A glutamate on a helix near the target's C terminus stood out in this site, meeting the starting nanobody through both a salt bridge and a hydrogen bond. The target was a DNA methylase adenine-specific domain-containing protein from Enterobacterales. No binder was made or tested; all structures and binding effects were computed.

Target sequence: MLGLAQEPGDFLGSVFMRLELDNKDLQQFFTPWSVARMMAEMQLHDAAGLLQTQPFVTLCEPCCGAGCITLAAADVLRELGHDPLCSLWVYAIDIDPLATVMAYIQLSLSGIPAAVTIGNALHDDGNKRTRYTPAHYLGNWSARLREAELIAA

Starting nanobody: QVQLVESGGALVQPGGSLRLSCAASGWTDSISTTRWYRQAPGKEREWVATILPIISFTAYEDSVKGRFTISRDDARNTVYLQMNSLKPEDTAVYYCAKSEGLILNHGSGYSWGQGTQVTVSS

Predicted structure:
């Protein structure tokens, strides 16, 4: 746990590459870190402004793969002076259950509050299954999300 | 983008019931917030009800509590507003709004439908 919390970037992806795991099926779920960083910086451009007027932002990550872009988003927020545990909540979805398991593990061990869903982001067929990371419960995020909707009303 | 189509608005007598539907096409997910608003002639648009399915949360404006119920049918990708014990003051154009993803609301992050007219005549 501490090793994951202290190491920047996509820890599971880096472990797979260091162990030279040559499994094409797994490699497809990992985004190179520089690409993940670029995409996260683009997604959070407007979110930095939102954090001037609200206590947190939410991020939807369709086709999330192993969660690399979400991990990069957390790093971008830290660089902007925000604690992702308190300022970021994530919905991550992928149709591939293996991708969602890897995302769930990475986000859980990185302390990111999230809902990770197996399902089709482009077509809602009602067959979605969601798991919440430990940080979601520990940060009382159900109550925070509810309160934010009451204030926005 | 997401397109929203409201339906079910009608002319009804006081005490009657209606069920409004908000059908979404395009990108959708079961966890995004959907809200109903209404706008009476000459008044500002006002919030009516909210559903946030990911945490099983619903909320209602005080004047509709106990009379209106918001719900979601994931299989049909549709959010409903069941309106019971309708009063003349409920007369308005009803709009559904859906945020893209879960970014918190400041109005600019919503997709809106065209509205459906509800008229409660005495």
């Amino acid at each position: 746990m501490l090793g994951l919390a202290q190491e920047p970037g996509d820890f599971l992806g880096s472990v797979f590459m260091r162990l030279e795991l040559d499994n094409k099926d797994l490699q497809q779920f990992f985004t190179p870190w520089s690409v993940a960083r670029m995409m996260a910086e683009m997604q959070l451009h407007d979110a930095a402004g939102l954090l001037q007027t609200q206590p947190f932002v939410t991020l939807c990550e369709p086709c999330c793969g192993a969660g690399c872009i979400t991990l990069a988003a957390a790093d971008v927020l830290r660089e902007l002076g925000h604690d992702p545990l308190c300022s970021l909540w994530v919905y991550a979805i992928d149709i591939d259950p293996l991708a969602t398991v890897m995302a769930y593990i990475q986000l859980s061990l990185s302390g990111i509050p999230a809902a990770v869903t197996i399902g089709n982001a482009l077509h809602d067929d009602g067959n979605k299954r969601t798991r919440y990371t430990p940080a979601h419960y520990l940060g009382n995020w159900s109550a925070r999300l509810r309160e934010a909707e009451l204030i926005a009303a | 983008q997401v397109q929203l189509v409201e339906s079910g608005g009608a002319l009804v007598q006081p005490g009657g019931s209606l069920r409004l539907s908000c059908a979404a096409s395009g990108w959708t997910d079961s966890i995004s917030t959907t809200r109903w608003y209404r706008q009476a002639p000459g008044k500002e648009r006002e919030w009516v009800a909210t559903i946030l399915p990911i945490i099983s949360f619903t909320a209602y404006e005080d004047s509709v509590k106990g009379r209106f119920t918001i719900s979601r049918d994931d299989a049909r990708n549709t959010v409903y507003l069941q309106m019971n014990s309708l009063k003349p003051e409920d007369t308005a154009v009803y709009y559904c709004a859906k945020s893209e993803g879960l970014i918190l609301n400041h109005g600019s992050g919503y997709s809106w439908g065209q509205g459906t007219q509800v008229t409660v005549s005495s």

Numbering ran sequentially along each chain, without an antibody scheme. Each variant was built on the working design, the best binder so far, and its edits were discarded unless noted as kept.

## Variant 1

Thr33Asn (CDR1) replaced a hydrogen-bond partner of target Glu149, and Leu52Trp (CDR2) a residue grazing target Leu145 and Glu149. Predicted binding deteriorated. The variant could not be placed reliably, so crowding by tryptophan was only a possible explanation.

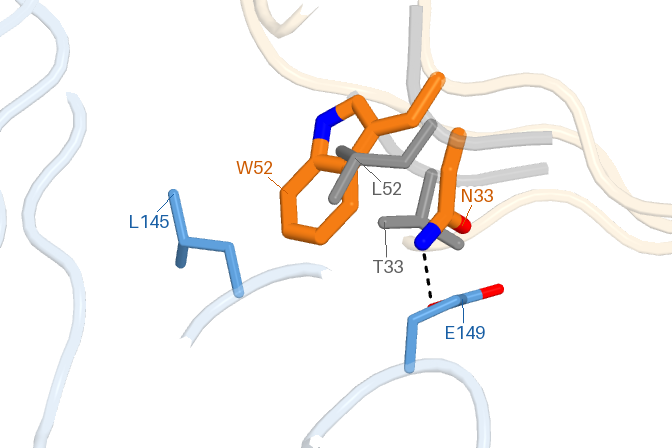
Leu52Trp and Thr33Asn beside target Leu145 and Glu149, with old side chains gray, new ones orange and target residues blue. Throughout, dashed lines are the polar contacts of just the one model drawn; a bond that most other predictions lack is treated as absent in the text.

## Variant 2

Asp29Phe (CDR1) removed a charge lying against target Tyr91, while Leu52Asn put an amide near target Glu149. The target was predicted to find this a tighter partner, and both edits were kept. Phe29 rested on target Pro62, and Asn52 hydrogen-bonded to Glu149. Either match could have helped: ring against proline, or donor against carboxylate.

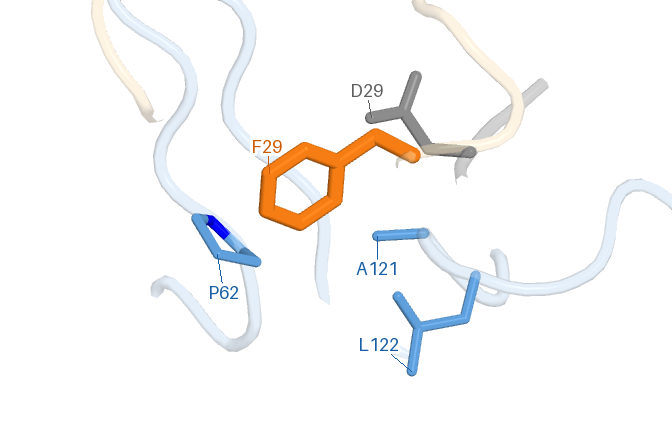
Asp29Phe with target Pro62, Ala121 and Leu122, the old binder overlaid on the new pose.

## Variant 3

In CDR1, Thr28Leu changed a residue skimming target Leu122, and Arg35Val one that formed the salt bridge to target Glu149 and touched Ala152. The modelled interaction lost much of its strength. No dependable pose emerged, but valine could not have supplied the charge pairing, a plausible cause.

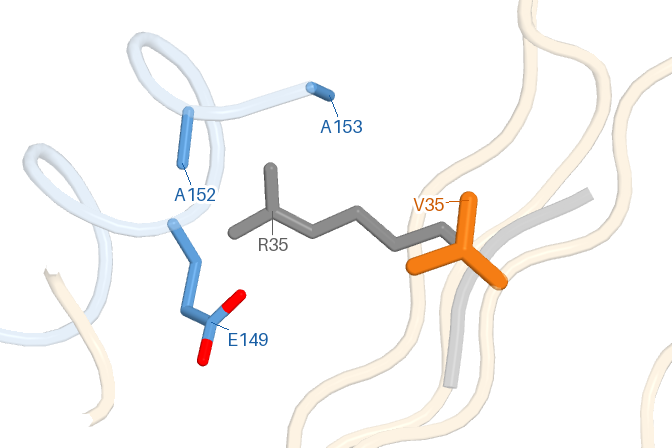
Arg35Val near target Glu149, Ala152 and Ala153.

## Variant 4

Ile55Leu (CDR2) altered a contact with target helix residues Leu145 and Arg146. Leu102Gly (CDR3) removed a side chain lying on target Gln43, Cys60 and Pro62. Predicted affinity stood far below that of the working design. The binding mode was unresolved, although deleting a hydrophobic side chain was chemically the harsher change.

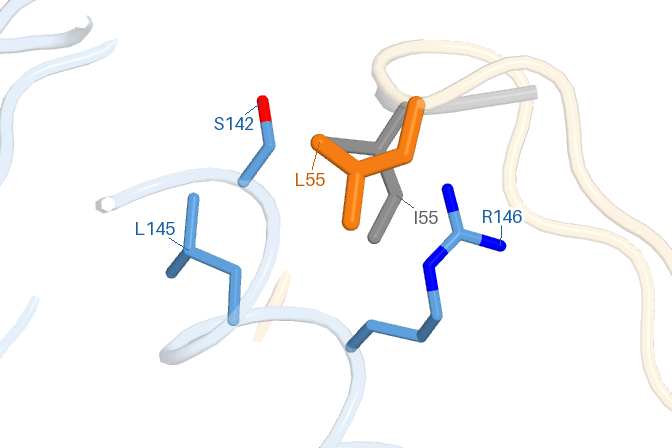
Ile55Leu near target Ser142, Leu145 and Arg146.

## Variant 5

Phe29Trp and Leu102Phe enlarged two residues that both touched target Pro62. The variant was a better predicted binder and became the working design. Trp29 spread across target Cys60, Pro62, Ala121 and Leu122, while Phe102 met target Met42, Gln43 and Pro62 and retained a backbone hydrogen bond to Cys60. The larger rings probably covered this mostly nonpolar patch more fully.

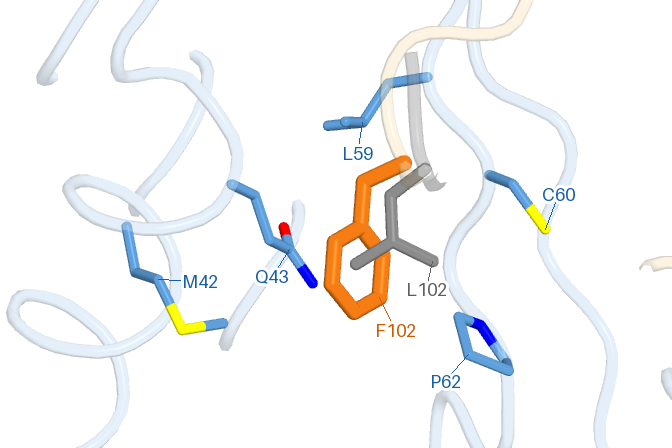
Leu102Phe among target Met42, Gln43, Cys60 and Pro62.

## Variant 6

Phe102Gly removed the new CDR3 ring, and Leu104His replaced a nearby leucine resting on target Cys60. Together they severely impaired computed binding. Backbone hydrogen bonds to target Cys60 and Thr58 survived, but the packing at both positions vanished, suggesting that pairing with this target strand needed hydrophobic support.

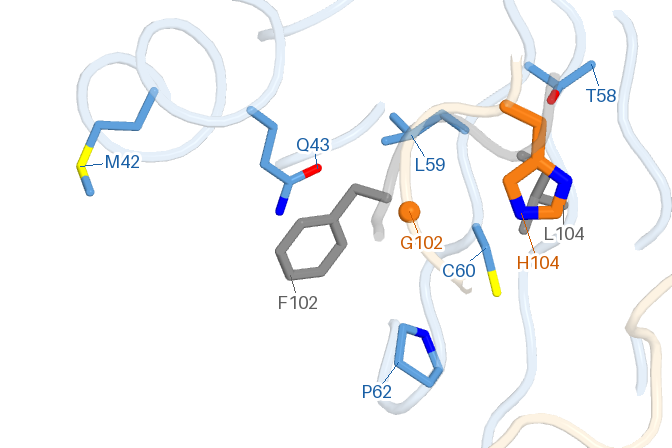
Phe102Gly and Leu104His with target Gln43, Thr58, Cys60 and Pro62.

## Variant 7

Ile31His (CDR1) changed a neighbour of target Tyr91, and Gly107Pro (CDR3) a residue without lasting target contact. Predicted binding improved, and both edits were carried forward. His31 stayed on Tyr91, Pro107 reached target Leu50, and binder Ser30 gained a hydrogen bond to the backbone of target Asn120. Proline may also have stiffened the loop, though neither edit was tried alone.

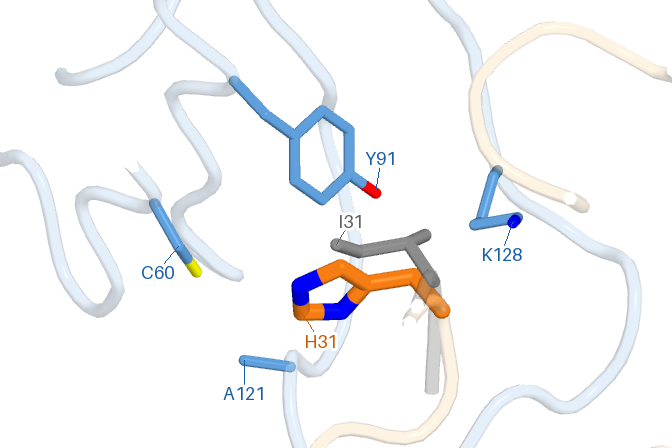
Ile31His near target Cys60, Tyr91, Ala121 and Lys128.

## Variant 8

His31Ile and Phe102Leu restored earlier residues, the first against target Tyr91 and the second against target Gln43 and Pro62. The target was expected to find this a looser partner. Both positions kept their partners, so direct contacts explained little, although binder Ser30 lost touch with target Leu122 and binder Ile103 with target Leu44.

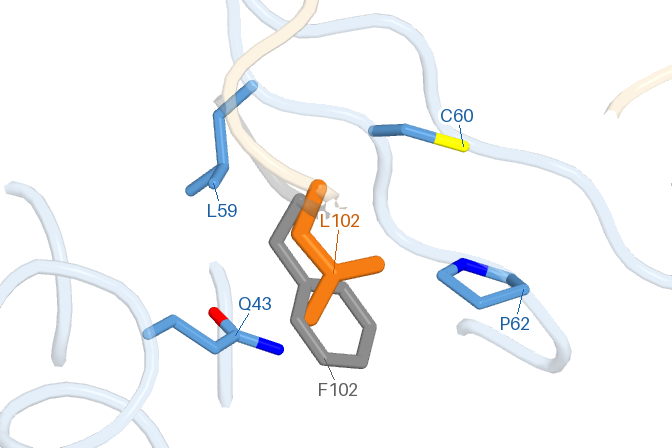
Phe102Leu beside target Gln43, Cys60 and Pro62.

## Variant 9

Phe57Gln (CDR2) took a ring off target Arg146, Glu149 and Leu150, and Phe102Val took another off target Gln43 and Pro62. The computed interaction weakened greatly. Gln57 hydrogen-bonded to the backbone of target Ser142 but left Glu149 and Leu150, while Val102 touched target Leu59 instead of Pro62. The new contacts apparently could not repay the lost aromatic surface.

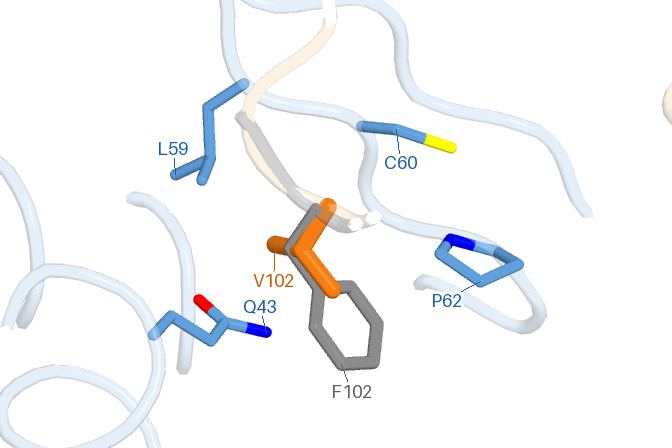
Phe102Val beside target Gln43, Leu59 and Pro62.

## Variant 10

In CDR2, Ser56Gly removed a side chain brushing target Arg146, and Phe57Tyr added a hydroxyl to the ring on that same helix. Predicted affinity stood below that of the working design. Gly56 made no stable contact, and Tyr57 held target Arg146 and Glu149 but lost Leu150. The hydroxyl may have shifted the ring, or glycine loosened the loop.

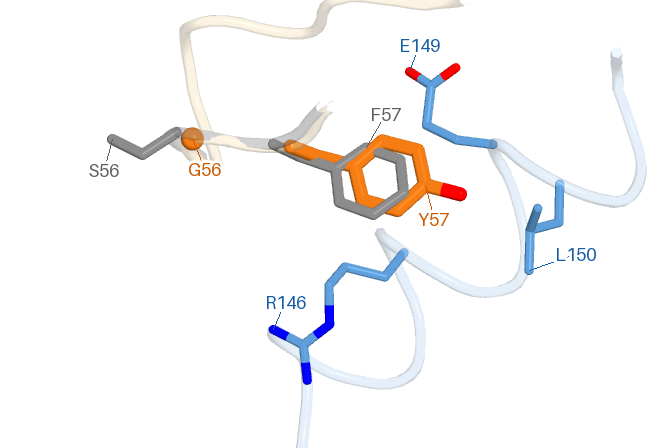
Phe57Tyr and Ser56Gly with target Arg146, Glu149 and Leu150.

## Variant 11

Trp29Leu and Phe102Gly replaced both rings flanking target Pro62. The variant was a far worse predicted binder. Leu29 had no persistent contact, and Gly102 kept only its backbone bond to target Cys60. Binder Trp27 moved onto target Cys60, Pro62 and Ala121, seemingly without compensating for the missing rings.

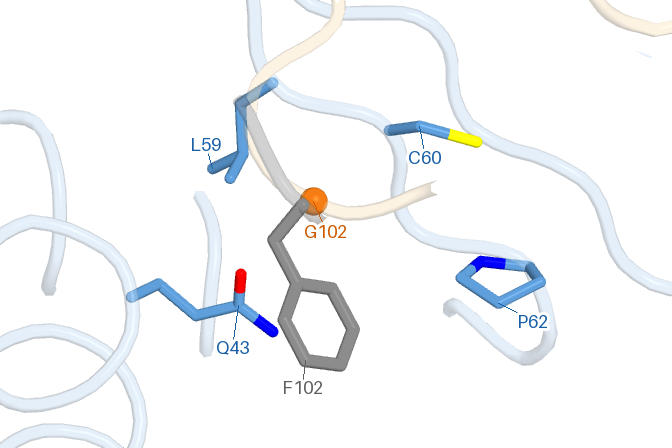
Phe102Gly beside target Gln43, Cys60 and Pro62.

## Variant 12

Arg35His and Asn52Tyr changed the salt-bridge partner and a hydrogen-bond donor of target Glu149. The pair sharply impaired modelled binding. No trustworthy complex was obtained; histidine, shorter and mostly neutral, probably substituted poorly for arginine, and tyrosine may have been too bulky.

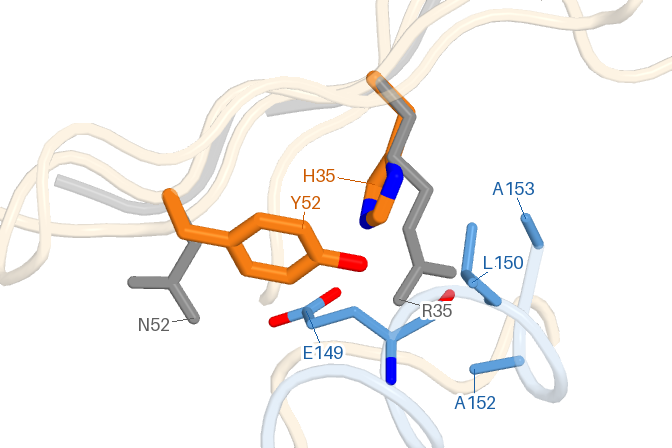
Asn52Tyr and Arg35His with target Glu149, Leu150, Ala152 and Ala153, the variant overlaid on the earlier design's pose.

## Variant 13

Ile54Phe (CDR2) enlarged a residue on target Trp89 and Tyr91, and Leu104Ile reshaped one on target Thr58 and Cys60. Predicted binding deteriorated. Phe54 traded Trp89 for Cys60, Ile104 added target Leu59, and binder Thr33 lost its hold on target Glu149. The altered shapes may have nudged the binder away from that glutamate.

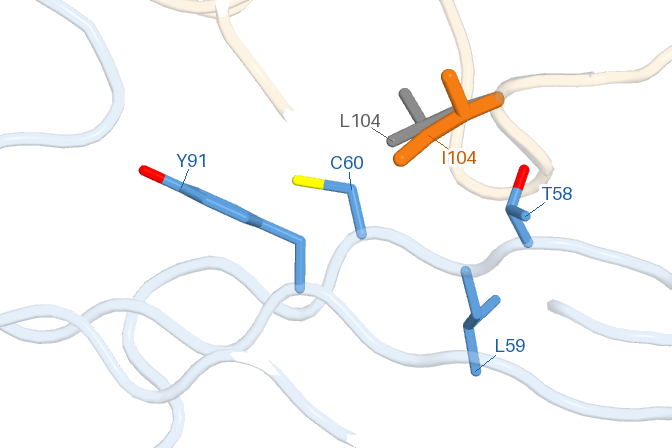
Leu104Ile along target Thr58, Leu59 and Cys60.

## Variant 14

His31Leu replaced the ring on target Tyr91, and Ile103Tyr (CDR3) a residue nestled among target Leu44, Leu50 and Val57. The target was predicted to find this a much looser partner. Those contacts persisted, with Leu31 adding target Lys128 and Tyr103 a hydrogen bond to the backbone of target Gln43, so they did not explain the drop. Binder Trp29 and Ser30 both left target Leu122, hinting at a displaced CDR1.

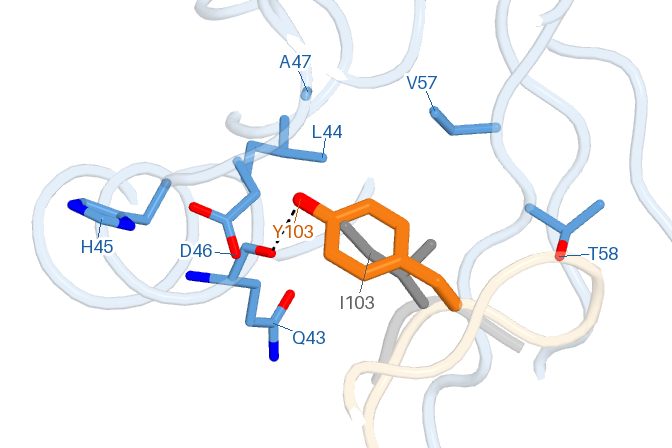
Ile103Tyr among target Gln43, Leu44 and Val57.

## Variant 15

Arg35Tyr removed the charge facing target Glu149, and Ile54Tyr enlarged the residue on target Trp89 and Tyr91. The computed interaction lost a great deal of strength. Its geometry remained uncertain, as in every variant lacking Arg35, consistent with the salt bridge helping to orient the binder.

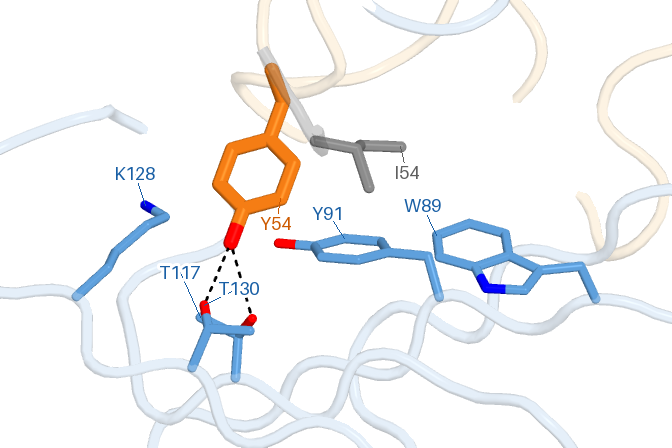
Ile54Tyr near target Trp89, Tyr91 and Lys128.

## Variant 16

Ile55Gly stripped the side chain lying on target Leu145 and Arg146, and Phe102Leu shrank the one on target Gln43 and Pro62. Expected affinity stood far below that of the working design. Gly55 disengaged, whereas Leu102 kept its partners. The drop exceeded that of variant 8, which shared Phe102Leu, suggesting a cost for uncovering the helix.

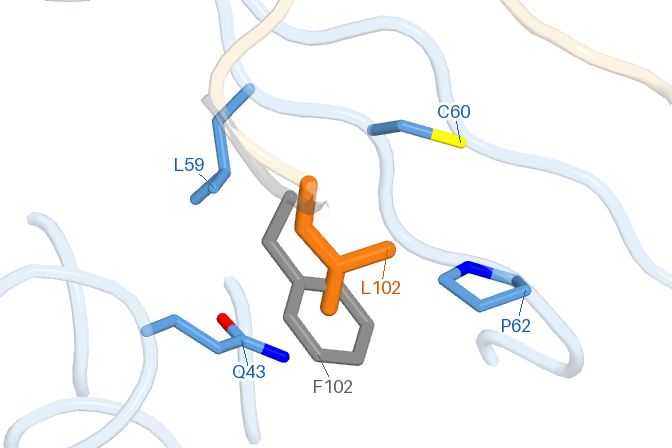
Phe102Leu with target Gln43, Leu59, Cys60 and Pro62.

## Variant 17

Phe102Ser replaced the ring on target Gln43 and Pro62, and Asn105Thr (CDR3) an amide hydrogen-bonded to the backbone of target Phe56 and Thr58. These edits heavily impaired predicted binding. Ser102 merely grazed Thr58 and lost the backbone bond to target Cys60, while Thr105 bonded to target Gln54 instead. CDR3 had apparently slipped along the strand.

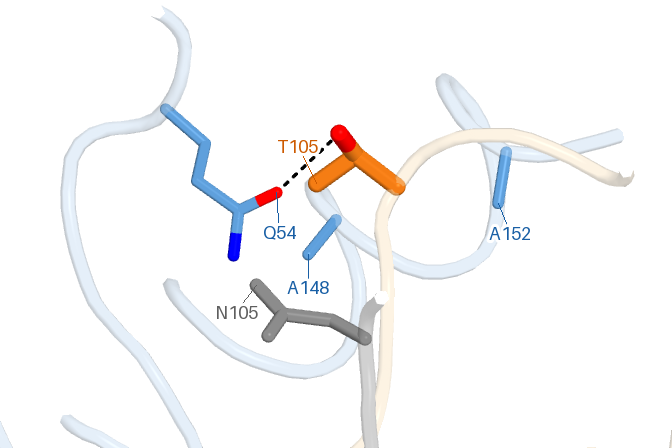
Asn105Thr with target Gln54, Ala148 and Ala152, the old binder overlaid on the new pose.

## Variant 18

Trp29Ser removed the ring spanning target Cys60, Pro62, Ala121 and Leu122, and Thr50Val (CDR2) changed a residue just reaching target Glu149 and Ala153. The variant was a worse predicted binder. Ser29 only brushed Ala121 and Val50 stayed marginal, making lost tryptophan packing the likelier cause.

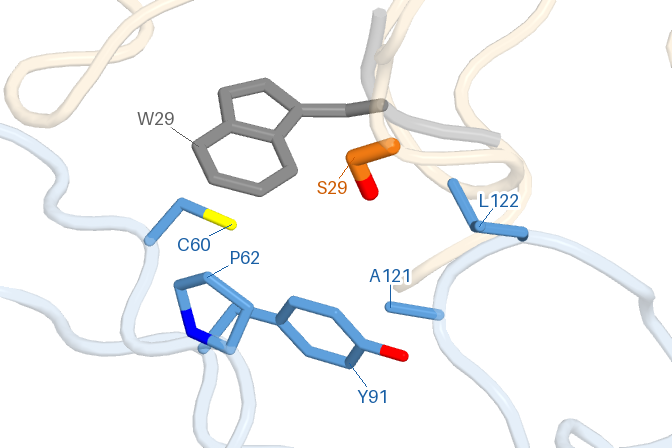
Trp29Ser near target Cys60, Pro62, Ala121 and Leu122.

## The final design

Variant 7 was the best overall, carrying Asp29Trp, Ile31His, Leu52Asn, Leu102Phe and Gly107Pro relative to the start. It was predicted to bind far better than the starting nanobody, through a confidently modelled interface.

Final sequence: QVQLVESGGALVQPGGSLRLSCAASGWTWSHSTTRWYRQAPGKEREWVATINPIISFTAYEDSVKGRFTISRDDARNTVYLQMNSLKPEDTAVYYCAKSEGFILNHPSGYSWGQGTQVTVSS

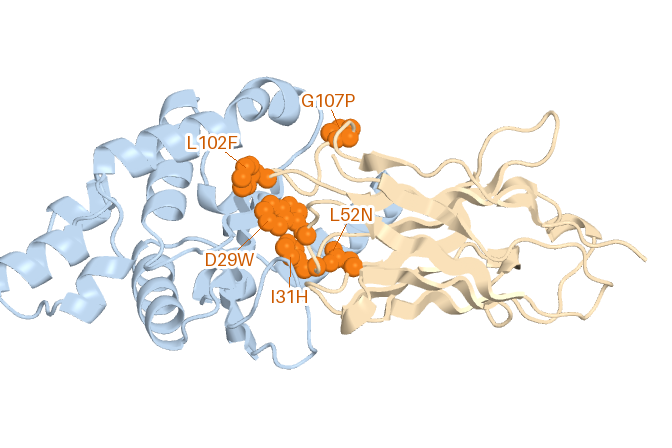
The final complex, with the target pale blue, the binder pale orange and side chains differing from the start as orange spheres.

## What the predictions favored

Because edits came in pairs, single-position preferences remained inferences. Around target Glu149, the predictions favored a positive charge and compact hydrogen-bond donors: binder Arg35, Thr33 and Asn52. Hydrophobic binder Ile55 and Phe57 covered the same helix, while binder His31 and Ile54 sat against target Tyr91.

Around target Pro62, they favored large aromatics, binder Trp29 and Phe102. CDR3 paired with the backbone of target Thr58 and Cys60, supported by the amide of binder Asn105 and by nonpolar binder Ile103, Leu104 and Pro107.

The changes to avoid in the binder, judging by the predictions, were removing the charge at 35, shrinking 29, 55 or 102, making 57 more polar, and putting bulky aromatics at 52, 54 or 103.